# Reviewing a minibinder against a CRP-like regulator

The chemical problem at this site was to cover a long, largely nonpolar surface of helices, strands and loops while accommodating the charged side chains scattered along it. The target was a putative CRP-like cAMP-activated global transcriptional regulator from Oscillospiraceae, possibly a single domain of it, and the binder was a 75-residue, four-helix design.

Target sequence: MQEGMDFHFETPKNGWSDLIKGLPAKTYEKGEILYLQGQQDSYFYYLKSGKVKIFLTSEKGMEKTLTQLSPDSLFGEAAFLDGLPRMSSAKVTENAEVIPIGRAELVARFRESPNLALQMLQFLAKTVRMLSSQVDTISFLPAETRVSQQLLALPRKNGCVTCTQQDLAELTGSSRVTVSRVIRHFSEKGWIHCSYRSICILDPEALEGLL

Starting binder: MKFLIKEYIIKKKISLVKLLNEIFEIIKDEDFEEIYENAPEEVKEIIKNFRDKSFKFLIKRAEDLLEKLEKLEKK

All structures and binding effects here were predicted by computation, and none was measured in a laboratory. Each trial made replacements in the binder and was compared with the baseline, the best design up to that point.

## The first helix and its neighbors

If Ile9Val, Ile35Lys and Glu42Asp were made together, as in trial 1, binding would probably be compromised. Binder Ile9 had packed against target Met5, Phe7, Gln134 and Ile138, and binder Ile35 against target Pro114 and Leu118. Shrinking one and charging the other may have cost nonpolar contact, but the variant gave no reliable pose to examine.

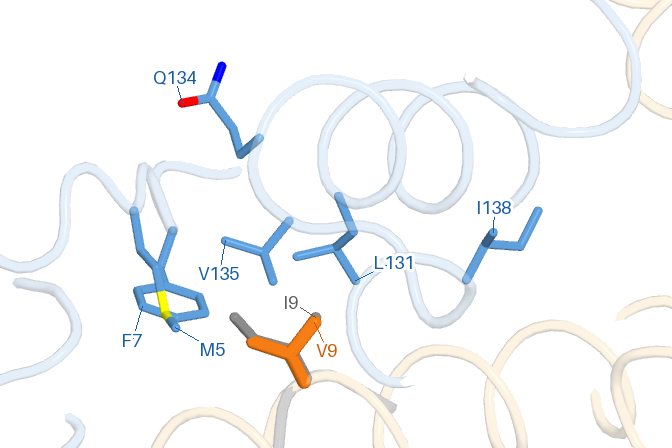
Ile9Val near target Met5, Phe7 and Ile138, with the old side chain gray, the new one orange and target residues blue. Throughout, dashed lines are the polar contacts of just the one model drawn; the text goes by what most predictions agree on, which may be fewer bonds.

In trial 2, the Ile5Phe, Tyr8Phe and Leu19Tyr variant's affinity probably sank below the baseline. The original residues had met target Phe7 and Lys64 (position 5), Leu56, Leu66 and Met87 (position 8), and Phe80 and Leu124 (position 19). The new rings at 5 and 19 may have been too bulky, although the binder's placement was too uncertain to tell.

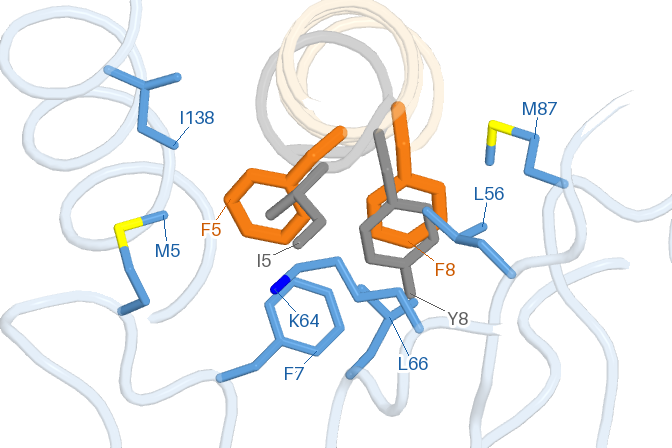
Tyr8Phe and Ile5Phe near target Phe7, Leu56, Lys64 and Leu66.

What Lys13Tyr and Ser15Val did to predicted binding in trial 3 was strengthen it. Tyr13 gave up the lysine's hydrogen bond to target Ser132 but extended its packing from Leu131 and Ser132 to Val128 and Val135. Val15 settled against target Leu81 and Met87, which serine had only grazed. Both plausibly covered more nonpolar surface, and the pair was carried forward.

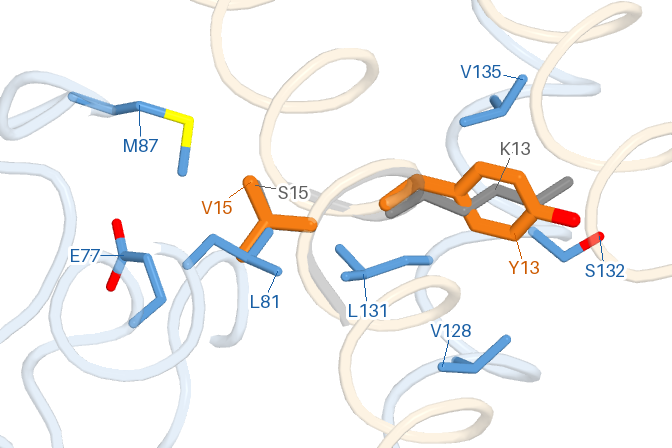
Lys13Tyr and Ser15Val among target Leu81, Met87, Val128, Leu131 and Val135.

With Tyr8Val, Val15Phe and Lys18Thr, in trial 4, binding would probably be severely compromised. Valine could hardly span the target patch that Tyr8 had covered, while phenylalanine may have crowded target Leu81, a neighbor of binder positions 15 and 18. No dependable pose emerged to test either explanation.

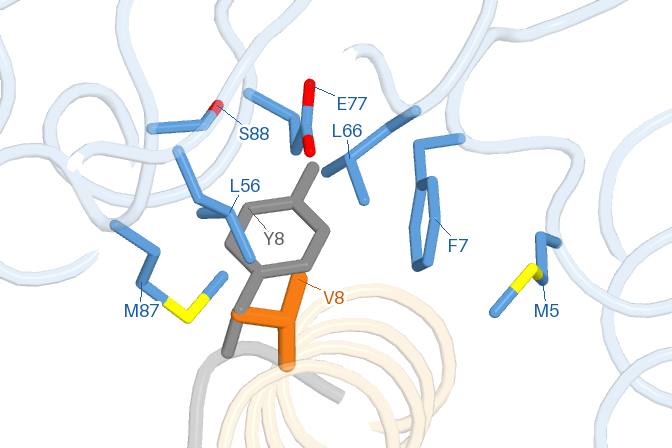
Tyr8Val near target Leu56, Leu66, Met87 and Ser88.

The Lys12Arg and Leu16Thr variant of trial 5 probably rose above the baseline in affinity, and replaced it. Arg12 kept the salt bridge to target Glu77 and packed on Phe9 instead of Phe7. Thr16 left target Phe7 and Glu77, retaining Thr127 and adding Val128. The smaller threonine may have made room for arginine.

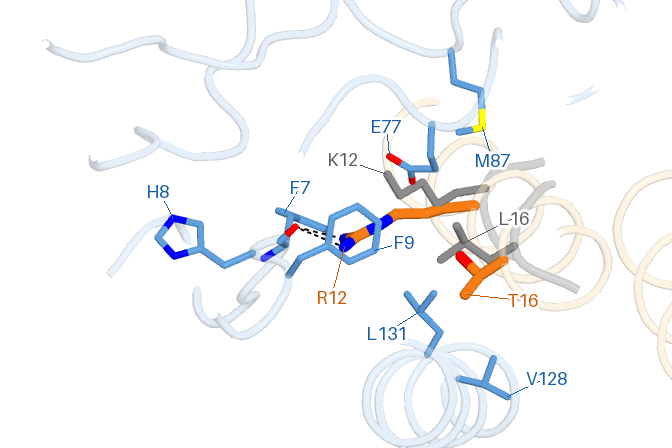
Lys12Arg and Leu16Thr near target Phe9, Glu77, Val128 and Leu131.

## The central patch and the flanking helices

Trial 6 combined Leu19Ile, Phe32Tyr and Glu42Asp, which strengthened predicted binding and were all kept. Ile19 exchanged target Phe44 for Leu81 while staying against Glu77, Phe80 and Leu124. In the binder's third helix, Asp42 formed a salt bridge with target Arg129, whereas glutamate had merely brushed Lys126. That charge pair plausibly helped, though aspartate had not rescued trial 1. Position 32 made no lasting target contact with either residue.

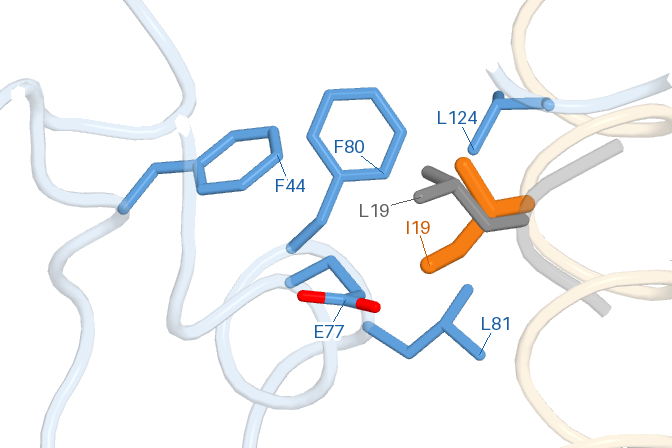
Leu19Ile among target Phe44, Glu77, Phe80, Leu81 and Leu124.

If Lys28Ile, Ala39Phe and Ile46Leu were introduced, as in trial 7, binding would probably suffer. Phe39 reached target Leu118 and Leu121, but binder Ile35 lost Leu118 and Asp42 no longer packed on Arg129, suggesting that the ring displaced its neighbors. Ile28 had no stable target contact, and Leu46 kept the one with target Ala125.

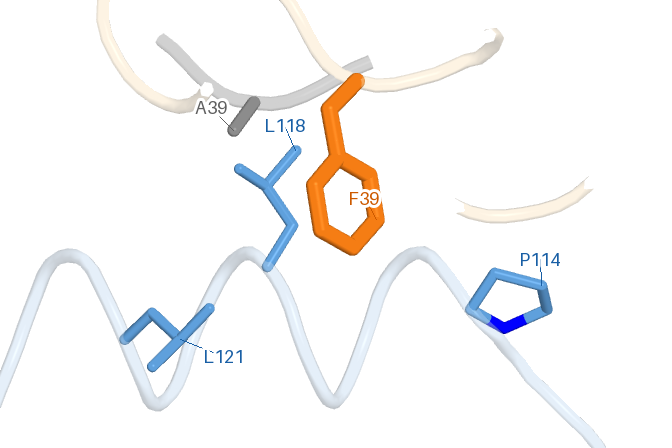
Ala39Phe near target Pro114, Leu118 and Leu121, with the old binder laid onto the new pose.

In trial 8, the Tyr8His and Asp42His variant's affinity probably fell below the baseline. His8 touched target Leu56, Leu66 and Met87 as tyrosine had, but with a smaller, more polar ring. His42 remained against target Arg129 without the salt bridge, a plausible source of the loss.

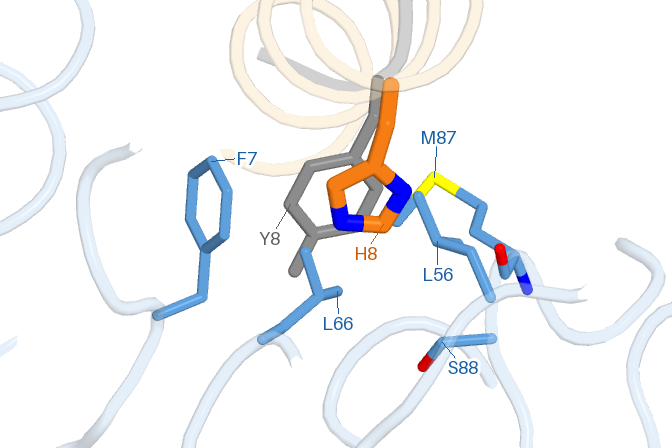
Tyr8His near target Leu56, Leu66 and Met87.

The effect of Val17Leu, Leu20Val and Ile46Leu in trial 9 was to strengthen predicted binding, making this the new baseline. Leu17 stayed on target Val128. Val20 withdrew from target Leu121 and Val128, keeping Leu124, while binder Val43 gained Leu121 and Leu46 gained Val128. Trimming position 20 may have let the third helix settle closer, since Leu46 had made no such gain in trial 7.

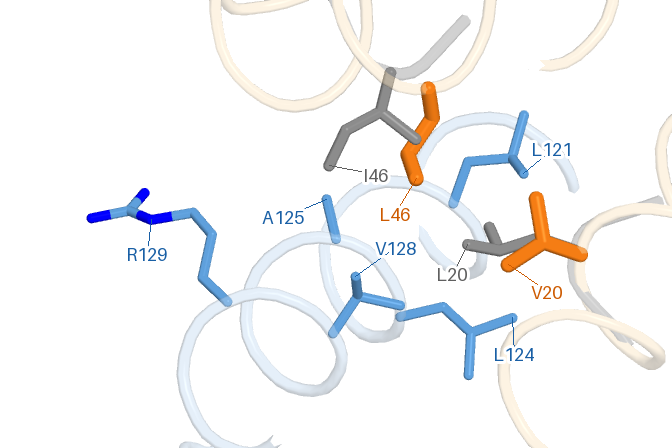
Leu20Val and Ile46Leu near target Leu121, Leu124, Ala125 and Val128.

## Along the first helix and around the rim

Were Ile9Leu, Lys18Phe and Val43Ser made, as in trial 10, binding would probably weaken. Leu9 held target Met5 and Ile138 but lost Phe7 and Gln134, and the small, polar Ser43 let go of target Leu121 and Gln122. Phe18 simply took over the contact with target Leu81, which binder Ile19 and Glu22 lost. Poorer packing at several places was the likely cost.

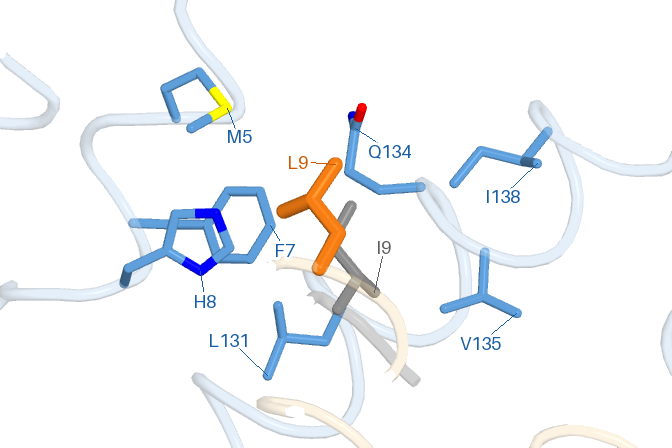
Ile9Leu near target Met5, Phe7, Gln134 and Ile138.

The affinity of trial 11's Leu4Thr, Tyr13Gln and Ile19Arg variant probably dropped far below the baseline. Arg19 hydrogen-bonded to the backbone of target Glu77 but brought a charge beside Phe80, and binder Arg12 lost its salt bridge to Glu77. Thr4 retained only slight contact with target Leu56, and Gln13 bonded to target Ser132 while losing packing there. The new hydrogen bonds apparently did not repay these losses.

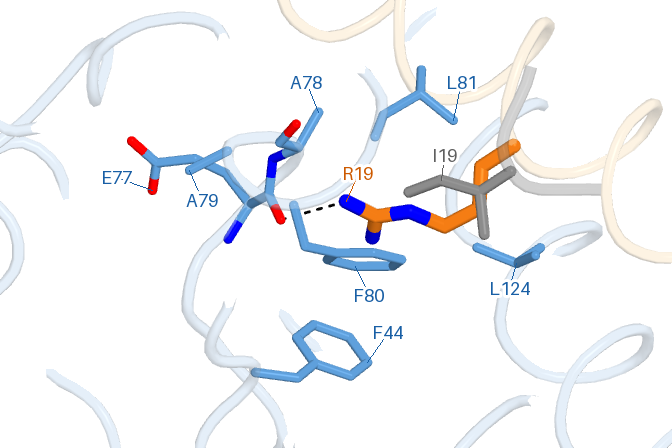
Ile19Arg near target Glu77, Ala78, Phe80 and Leu81.

What Leu4Lys and Ala39Phe did in trial 12 was weaken predicted binding. Lys4 abandoned target Leu56 and Ser58, and binder Phe3 moved in. Phe39 packed on target Leu118, but binder Val43 lost Leu121, again suggesting that the ring disturbed nearby packing.

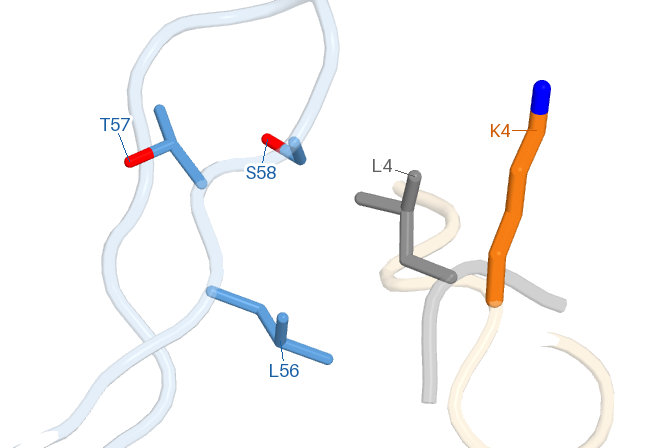
Leu4Lys near target Leu56, Thr57 and Ser58.

If Tyr13Arg, Leu65Thr and Lys75Asn were made, as in trial 13, binding would probably be badly impaired. Arg13 hydrogen-bonded to target Ser132 but lost Val135, a nonpolar partner presumably better suited to tyrosine. In the fourth helix, Thr65 met target Leu141 instead of Ser139, while position 75 stayed clear of the target.

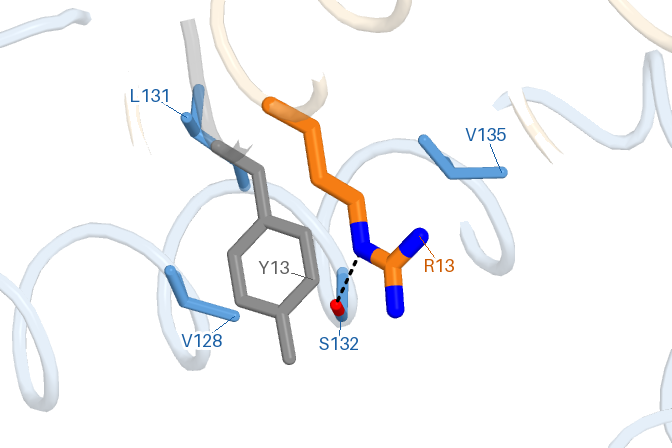
Tyr13Arg near target Leu131, Ser132 and Val135.

In trial 14, the Phe24Ile and Asn38Glu variant's affinity probably stayed level with the baseline, which was retained. Ile24 packed on target Leu121 as phenylalanine had, so a ring seemed unnecessary. Glu38 gave up only a glancing contact with target Leu118.

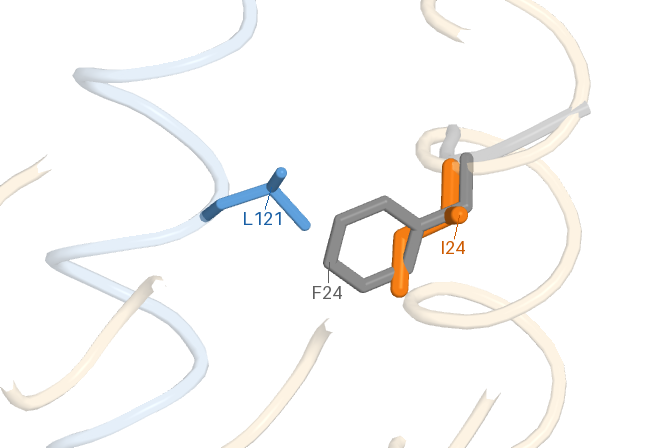
Phe24Ile beside target Leu121.

Ile26Leu and Glu34Lys, in trial 15, left predicted binding about as it was and were not adopted. Leu26 kept target Val107 but lost Arg111, apparently at little cost. The charge reversal at position 34 had no steady target partner to affect.

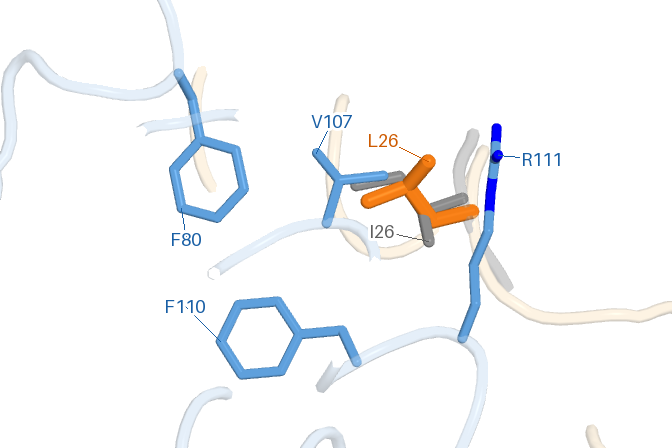
Ile26Leu near target Val107 and Arg111.

## The whole interface

The best design came from trial 9 and included the replacements from trials 3, 5 and 6. Its pose was modelled with confidence, and its predicted binding was far better than that of the start.

Final binder: MKFLIKEYIIKRYIVTLKIVNEIFEIIKDEDYEEIYENAPEDVKELIKNFRDKSFKFLIKRAEDLLEKLEKLEKK

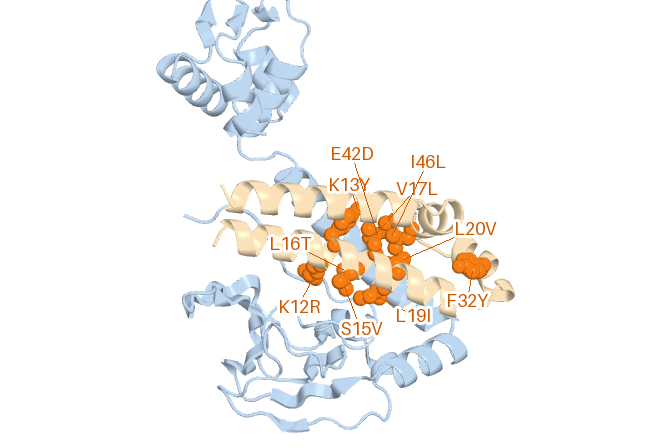
The final complex, with the target pale blue, the binder pale orange and side chains that differ from the start as orange spheres.

Because replacements always came in groups, preferences at single positions remained inferences. The predictions favored a first helix with a largely nonpolar face: Leu4 and Tyr8 against target Leu56, Ile9 against Phe7 and Ile138, Tyr13 across Leu131 and Val135, and Val15 and Ile19 around Met87 and Phe80. Binder Ile23, never varied, also packed broadly around target Phe110 and Leu121. Compact residues at 16 and 20 were favored, with aliphatic ones at 43 and 46 covering target Leu121 and Val128. So were complementary charges, binder Arg12 with target Glu77 and binder Asp42 with target Arg129.

The predictions disfavored variants with polar or charged residues at binder positions 4, 13, 19 or 43, substitutes for Tyr8 or Ile9, or phenylalanine at 15 or 39, while positions 24, 26, 34 and 38 tolerated the changes tried.